Client: A phenylalanine in one of the target's loops stands out at this site, beside a glutamine. The protein is peptidyl-prolyl cis-trans isomerase C, and the binder is a nanobody, numbered sequentially along its chain.

Target: MFGWNKKKKTASARHILVSDREQCEALKAVIEAGADFAEVAKQHSTCPSGKNGGDLGSFRERQMVKEFNDVVFSAELHKVHGPVKTQFGYHLIEITERSTDK

Starting nanobody: QVKLEESGGGLVQAGGSLRLSCAASERTDDIAAMAWFRQAPGAEREFVAVIAWIGGSTYYADSVKGRFTISRDNAKVTVYLQMNNLKREDTAVYFCAVALGYSPYRKESDYDYWGQGTQVTVSS

The predicted pose of the binder on its target:
């Protein structure tokens, strides 16, 4: 019992979801070339969060599908990751905050 | 324990519409997804639609794609199923399901809590 900790990690992220892998790669390239992530999300994302710049707010570890979760809780903050394939399609993900990095 | 209460079922003519609701209560902090399944008489329960609780991404069974829309109200912890252009094949008991932990795939075993079901009957 001593030292056992069940506290879940948390993170904040934004994402863009599209159904086509090539489209996802093209959007990543456009963002890396300077396009605003939030505007790309509003124009192209098929997720409802797209109308709010792709913002997902804050969430706990393992509240997302495994593939998404694994990126959010291991990858570099403030960088666009993807394409990440899930049952929902292809994601571009930017992690904006993570509890283990504070 | 998560408690689920479905509503909105009933009798409707083919081509018509119904909207199902499912409210979750008690221990809802860890909800990863909510889904709808259905079971026709003599059949196995089959997946209909799922919505990821964070972000609202959705996925549909091929048989309902384009006709059914799953949506949610985060504040009320409620999921909806808008069913348009209903067919006789859509006649079933519709069940709401909740997954805690990872947002699940399309199997019954991926879901932790279930409602009691609401009957949808589509007549000619």
């Amino acid at each position: 019992m001593f030292g056992w900790n069940k506290k879940k990690k948390t993170a904040s992220a934004r994402h863009i979801l599209v159904s086509d892998r090539e489209q996802c790669e093209a959007l990543k390239a456009v963002i890396e070339a300077g396009a605003d992530f939030a505007e790309v999300a509003k124009q192209h994302s098929t997720c409802p969060s797209g109308k709010n710049g792709g913002d997902l707010g804050s969430f706990r570890e393992r509240q997302m599908v495994k593939e998404f979760n694994d990126v959010v809780f291991s990858a570099e903050l403030h960088k666009v990751h993807g394409p990440v394939k899930t049952q929902f399609g292809y994601h571009l993900i930017e992690i904006t905050e993570r509890s283990t990095d504070k | 324990q998560v408690k689920l209460e479905e509503s909105g079922g009933g009798l409707v003519q083919a081509g018509g519409s119904l909207r199902l609701s499912c409210a979750a209560s008690e221990r809802t902090d860890d909800i990863a997804a909510m889904a709808w399944f259905r079971q026709a008489p003599g059949a196995e329960r089959e997946f209909v639609a799922v919505i990821a609780w964070i972000g609202g991404s959705t996925y549909y069974a091929d048989s309902v794609k384009g006709r059914f829309t799953i949506s949610r109200d985060n504040a009320k912890v409620t999921v909806y199923l808008q069913m348009n252009n209903l067919k006789r094949e859509d006649t079933a008991v519709y069940f709401c399901a909740v997954a805690l932990g990872y947002s699940p795939y399309r199997k019954e075993s991926d879901y932790d809590y279930w409602g009691q079901g609401t009957q949808v009957t589509v007549s000619s």

How do they meet?

Consultant: Every structure and effect here comes from a computed model of the interface, not from measurement. That phenylalanine, the target's Phe88, lies against the nanobody's CDR2 loop. CDR1 meets the target's Arg60 and Gln63, while CDR3 reaches Arg62, Val65, Lys66, Asn69 and Gln87. Each mutant is built on the best design so far, the incumbent, and compared with it.

Client: In CDR2, the binder's Tyr59 rests on the target's Phe88. What does Y59I do?

Consultant: It gives a predicted gain and is carried forward. Ile59 touches both Phe88 and Gln87, so a compact, branched hydrocarbon may fit better here. Elsewhere, the binder's Asp29 and Tyr102 gain polar contacts, while its Tyr105 slips off Gln87.

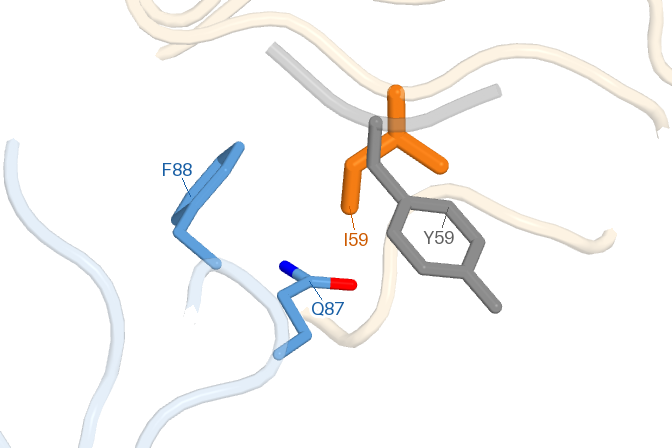
Y59I beside Gln87 and Phe88, with the old side chain gray, the new one orange and target residues blue. Here and below, any dashes link polar atoms that lie close in one sampled model; the text goes by what most predictions agree on, which may be fewer bonds.

Client: Gly55, also in CDR2, only grazes the target's Cys47, Pro48, Ser49 and Leu56. How about G55L?

Consultant: This mutant ranks higher and becomes the incumbent. Leu55 nestles against the target's Leu56, Met64, Phe68 and Phe88. It probably fills a hydrophobic hollow that glycine, lacking a side chain, leaves empty.

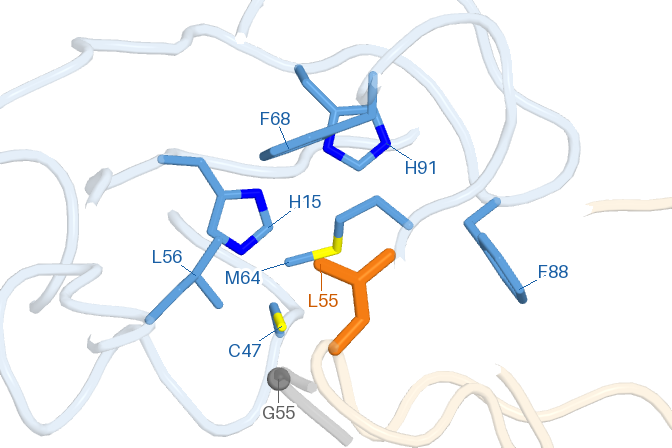
G55L among the target's Leu56, Met64, Phe68 and Phe88.

Client: Take D30Y, A52P, Y102Q and Y105G together. Asp30 forms salt bridges with the target's Lys8 and Arg60, and Ala52 touches Phe88. Tyr102 hydrogen-bonds to Arg62 and lies along Met64, Val65, Lys66 and Asn69, while Tyr105 brushes Val65 and Gln87.

Consultant: The predicted loss is large. No reliable binding arrangement emerges, so there are no new contacts to interpret. All three CDRs change at once, and no single substitution can take the blame.

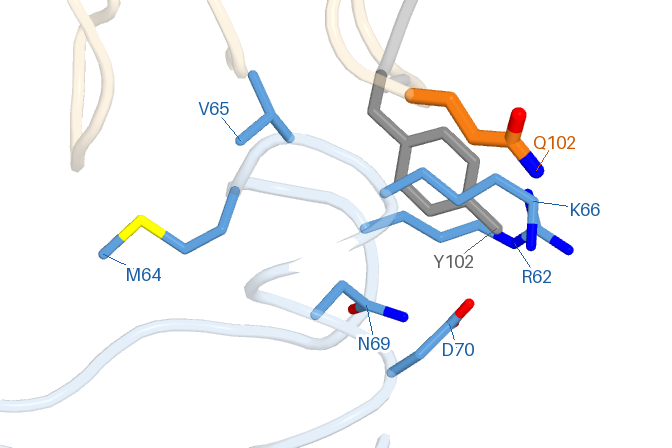
Y102Q laid onto the earlier design's pose, near the target's Arg62, Val65, Lys66 and Asn69.

Client: Gly101 in CDR3 makes only glancing contact with the target's Arg62. What happens with G101L?

Consultant: Predicted affinity is lower. Leu101 does lean on Arg62, but the neighboring Tyr102 loses a hydrogen bond to that arginine. A bulky side chain may disturb how the loop sits, outweighing the added contact.

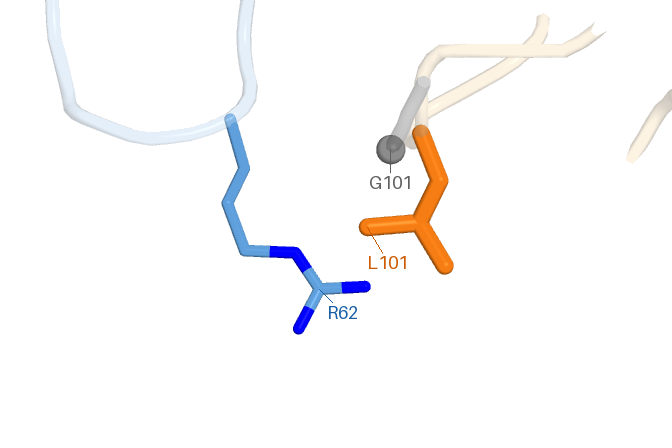
G101L next to the target's Arg62.

Client: And D30Q alone, at the CDR1 aspartate that pairs with the target's Lys8 and Arg60?

Consultant: It ranks worse. Gln30 merely skims Lys8, Arg60 and Gln63, and the binder's Tyr102 loses a hydrogen bond to Arg62. A neutral amide cannot form salt bridges, so the negative charge likely matters beside these basic residues.

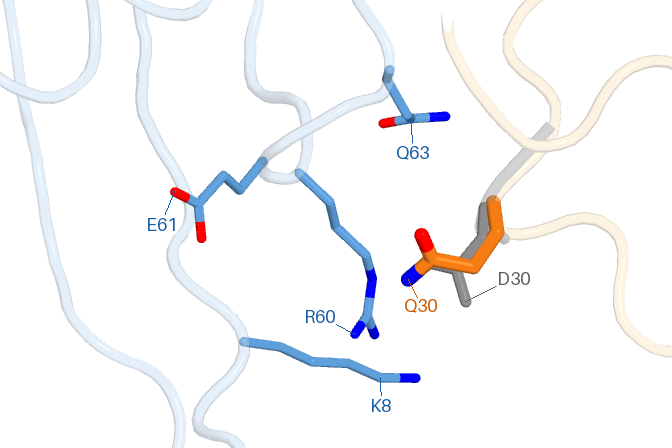
D30Q near the target's Lys8, Arg60 and Gln63.

Client: Tyr105 in CDR3 just brushes the target's Val65 and Gln87. How does Y105L fare?

Consultant: That is a predicted loss. Leu105 finds no lasting contact with the target, and the binder's Ser103 loses its backbone hydrogen bond to Gln87. The tyrosine may help shape CDR3 despite touching the target so lightly.

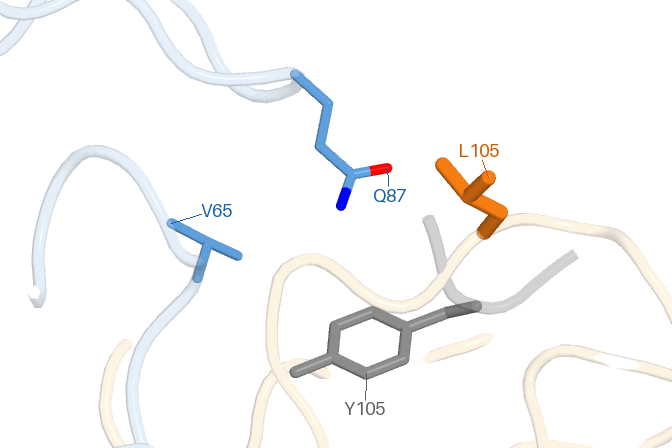
Y105L with the target's Val65 and Gln87.

Client: What about Y102L? This CDR3 tyrosine has two hydrogen bonds to the target's Arg62, one between backbones, and also covers Met64, Val65, Lys66 and Asn69.

Consultant: The mutant ranks lower. Leu102 retains most of the packing but loses Met64 and both hydrogen bonds, and the binder's Ser103 lets go of Gln87. Hydrophobic contact alone seems insufficient on this partly polar surface.

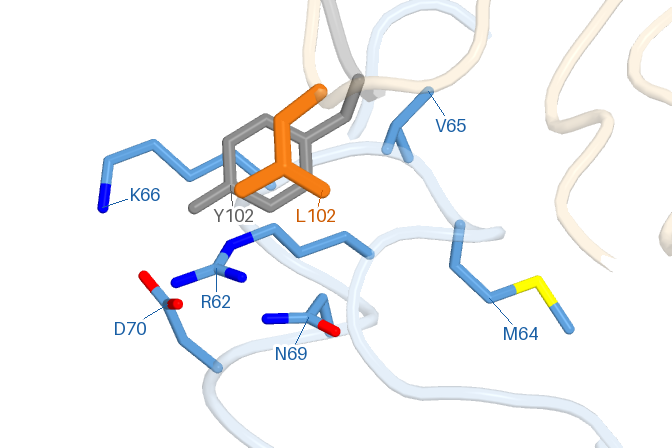
Y102L facing the target's Arg62, Met64, Val65, Lys66 and Asn69.

Client: Ile59 sits against the target's Gln87 and Phe88. What comes of I59D?

Consultant: It ranks below the incumbent. Asp59 leaves Phe88 and hardly reaches Gln87. The binder also loses Asp30's salt bridge to Lys8 and Ser103's bond to Gln87. A short, charged side chain is probably a poor partner for the aromatic ring.

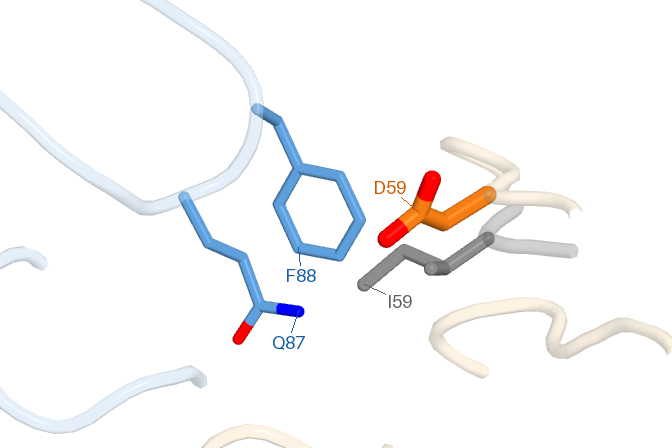
I59D beside the target's Gln87 and Phe88.

Client: Leu55 contacts the target's Leu56, Met64, Phe68 and Phe88. What is the effect of L55V?

Consultant: Predicted affinity is much lower. Val55 keeps Leu56 and Met64 and picks up His15, but loses both phenylalanines. Valine is one carbon shorter and branches closer to the backbone, so reach and shape appear to matter as well as hydrophobicity.

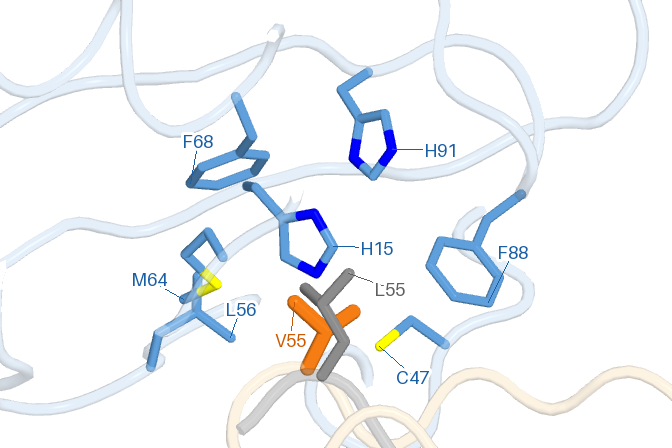
L55V among the target's His15, Leu56, Met64, Phe68 and Phe88.

Client: Its neighbor Ile54 lies against the target's Leu56, Phe59, Gln63 and Met64. How does I54W compare?

Consultant: It ranks far worse. Trp54 holds only Gln63 and Met64, and the binder loses hydrogen bonds from Ile31 to Gln63 and from Tyr102 to Arg62. The large indole probably cannot settle where isoleucine fits, and shifts the nearby loops.

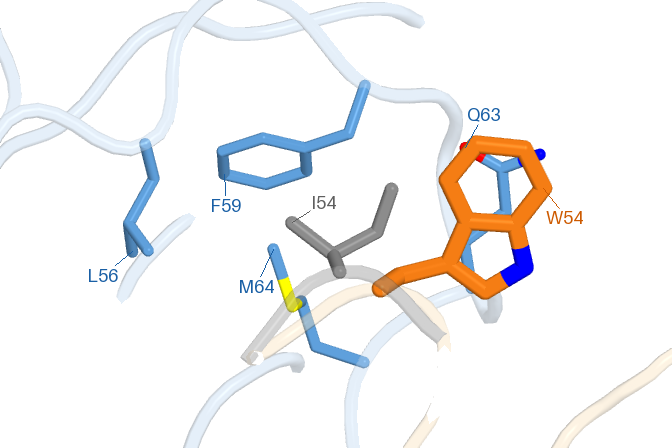
I54W with the target's Leu56, Phe59, Gln63 and Met64.

Client: Consider Y102D, replacing the tyrosine that bonds to the target's Arg62 and stretches across to Asn69.

Consultant: The ranking is essentially unchanged, and the incumbent stays. Asp102 gives up Arg62, Met64 and Asn69, but touches Val65 and Lys66 and hydrogen-bonds to the Lys66 backbone. That bond may offset the losses, even with the target's like-charged Glu67 nearby. Leucine has no polar group to offer such compensation.

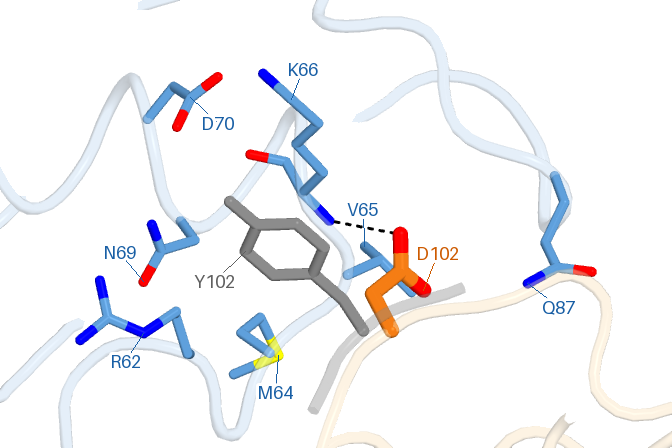
Y102D near the target's Arg62, Val65, Lys66 and Asn69.

Client: Suppose A32G, S57L, L100F and Y102V come together. Ala32 touches the target's Gln63, Ser57 touches Phe88, Leu100 grazes Arg62, and Tyr102 has its broad contact from Arg62 to Asn69.

Consultant: Together they bring a large predicted loss. Leu57 adds the target's Leu17 and Cys47, but Gly32 scarcely meets Gln63, Phe100 has no stable contact, and Val102 keeps only Val65 and Lys66. The binder's Ile59 also leaves Gln87. The thinner CDR1 and CDR3 contacts may be responsible, though the individual effects cannot be separated.

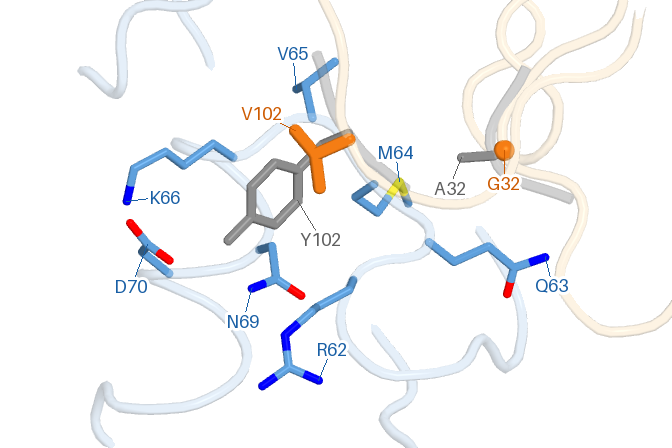
Y102V and A32G with the target's Arg62, Gln63, Val65 and Lys66.

Client: Ala52 in CDR2 rests on the target's Phe88. Where does A52D land?

Consultant: Far lower in the ranking. Asp52 still touches Phe88, but the binder loses Ala32's contact with Gln63, Ile59's with Gln87, and a Tyr102 hydrogen bond to Arg62. Pressing a carboxylate against a nonpolar ring likely costs it water contacts and unsettles the surrounding fit.

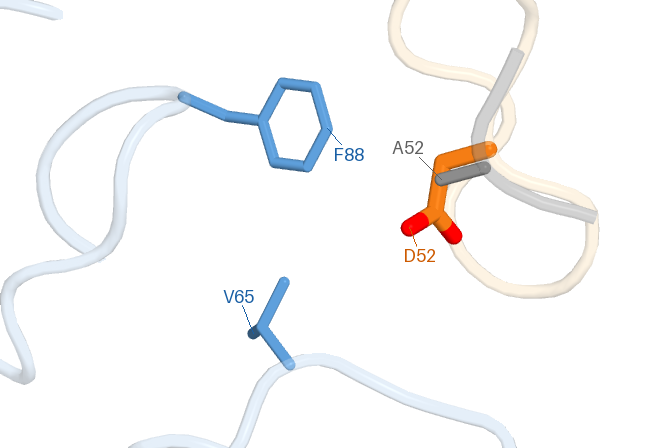
A52D beside the target's Val65 and Phe88.

Client: What of I31H, L55F, S57V and P104N combined? Ile31's backbone bonds to the target's Gln63, Leu55 occupies the hollow by Met64, Ser57 meets Phe88, and Pro104 lightly touches Gln87.

Consultant: This combination ranks much worse. His31 keeps the backbone bond, Val57 stays on Phe88, and Phe55 adds the target's His15 and His91 to leucine's partners. The binder's Tyr105 gains Gln87 and Phe88, while Asn104 has no persistent contact and Tyr102 loses a bond to Arg62. These contacts do not explain so large a drop or identify a culprit.

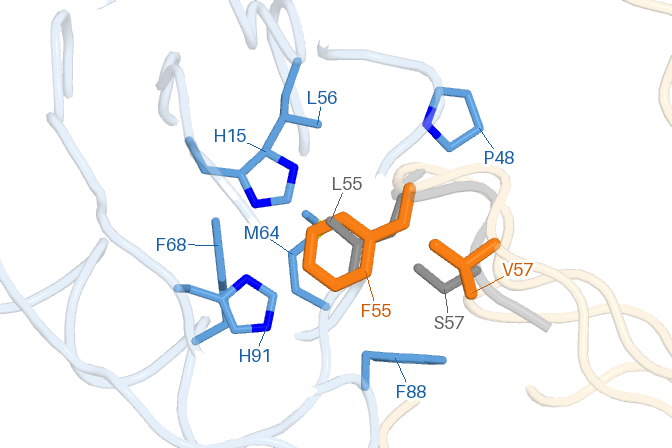
L55F and S57V near the target's His15, Met64, Phe68, Phe88 and His91.

Client: And I31N by itself? That CDR1 isoleucine meets the target's Gln63 through a backbone hydrogen bond.

Consultant: Predicted affinity falls sharply. Asn31 keeps the same bond, so the contacts offer no explanation. Possibly the isoleucine side chain supports the loop's shape from within the nanobody.

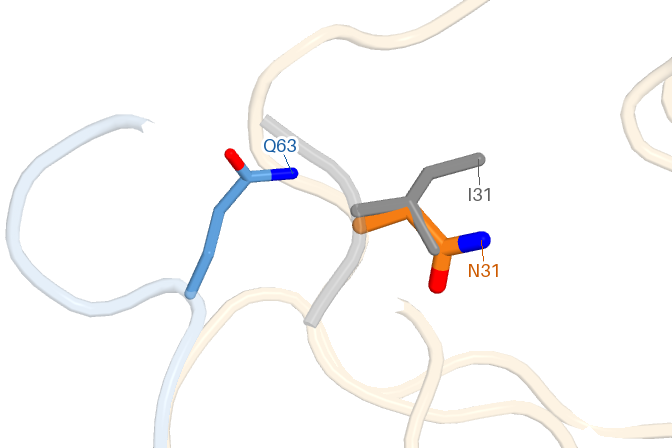
I31N next to the target's Gln63.

Client: How does I54F do, at the isoleucine touching the target's Leu56, Phe59, Gln63 and Met64?

Consultant: A large predicted loss results. Phe54 keeps three of those partners but loses Leu56, as tryptophan does. Both results suggest that this spot suits a branched aliphatic side chain better than a flat ring.

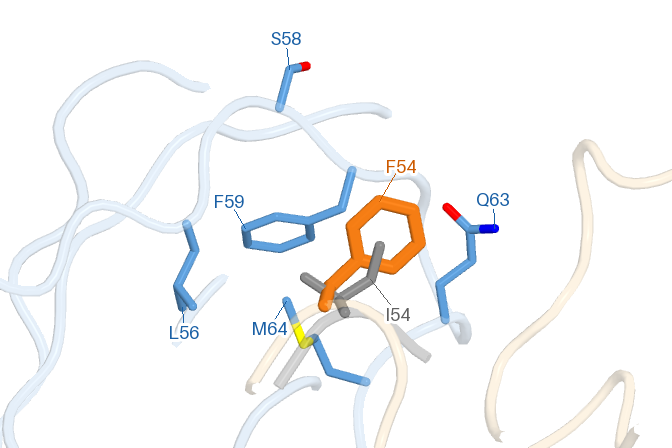
I54F with the target's Leu56, Phe59, Gln63 and Met64.

Client: Take D29N, A32S, S57L and G101A. Asp29 forms a salt bridge with the target's Arg60 and a backbone bond to Gln63. Ala32 touches Gln63, Ser57 touches Phe88, and Gly101 skims Arg62.

Consultant: This mutant ranks better, and all four substitutions enter the incumbent. Ser32 adds a hydrogen bond to the Gln63 backbone, and Leu57 spreads across Leu17, Cys47, Pro48 and Phe88. Asn29 and Ala101 make only faint contact, Ile59 leaves Gln87, and Tyr102 drops one bond to Arg62. The new bond and hydrophobic coverage plausibly outweigh those losses, but no substitution is isolated, and S57L also appears in a losing combination.

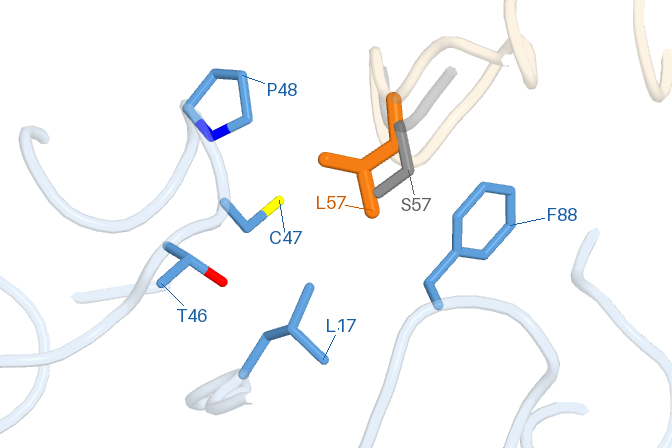
S57L against the target's Leu17, Cys47, Pro48 and Phe88.

Client: Tyr102 now has its backbone bond to the target's Arg62 and still covers Met64, Val65, Lys66 and Asn69. What does Y102W do?

Consultant: It ranks lower. Trp102 preserves the backbone bond and most of the packing, but loses Asn69. The wider ring may fit this surface less well.

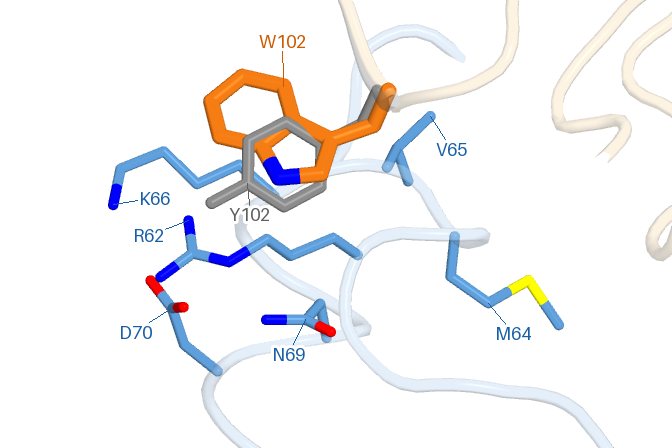
Y102W facing the target's Arg62, Met64, Val65, Lys66 and Asn69.

Client: Which design comes out best overall?

Consultant: The one carrying D29N, A32S, G55L, S57L, Y59I and G101A. It ranks far higher than the start, although its predicted interface is only moderately confident.

Final nanobody: QVKLEESGGGLVQAGGSLRLSCAASERTNDISAMAWFRQAPGAEREFVAVIAWILGLTIYADSVKGRFTISRDNAKVTVYLQMNNLKREDTAVYFCAVALAYSPYRKESDYDYWGQGTQVTVSS

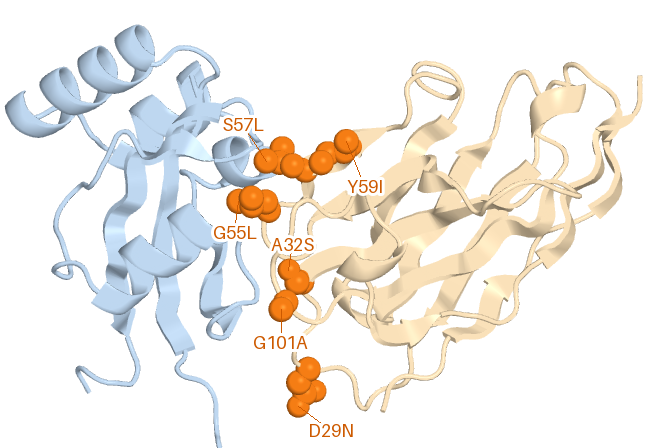
The final complex, with the target pale blue, the binder pale orange and side chains that differ from the start as orange spheres.

Client: So what does this target want from a binder?

Consultant: The predictions favor well-fitted aliphatic side chains in CDR2, covering the target's Phe88, Met64 and their neighbors. That means Ala52, Ile54, Leu55 and Ile59 on the binder, with Leu57 supported only as part of a group. They disfavor aspartate at 52 or 59, aromatic rings at 54, and glycine or valine at 55.

In CDR1, they favor a negative charge at 30 facing the target's Arg60, and isoleucine over asparagine at 31. Ser32, bonded to the target's Gln63, again has only group support.

In CDR3, they favor a small residue at 101, tyrosine over leucine at 105, and tyrosine at 102 along the target's Arg62 to Asn69. Aspartate does about as well at 102, whereas leucine and tryptophan are predicted to weaken binding.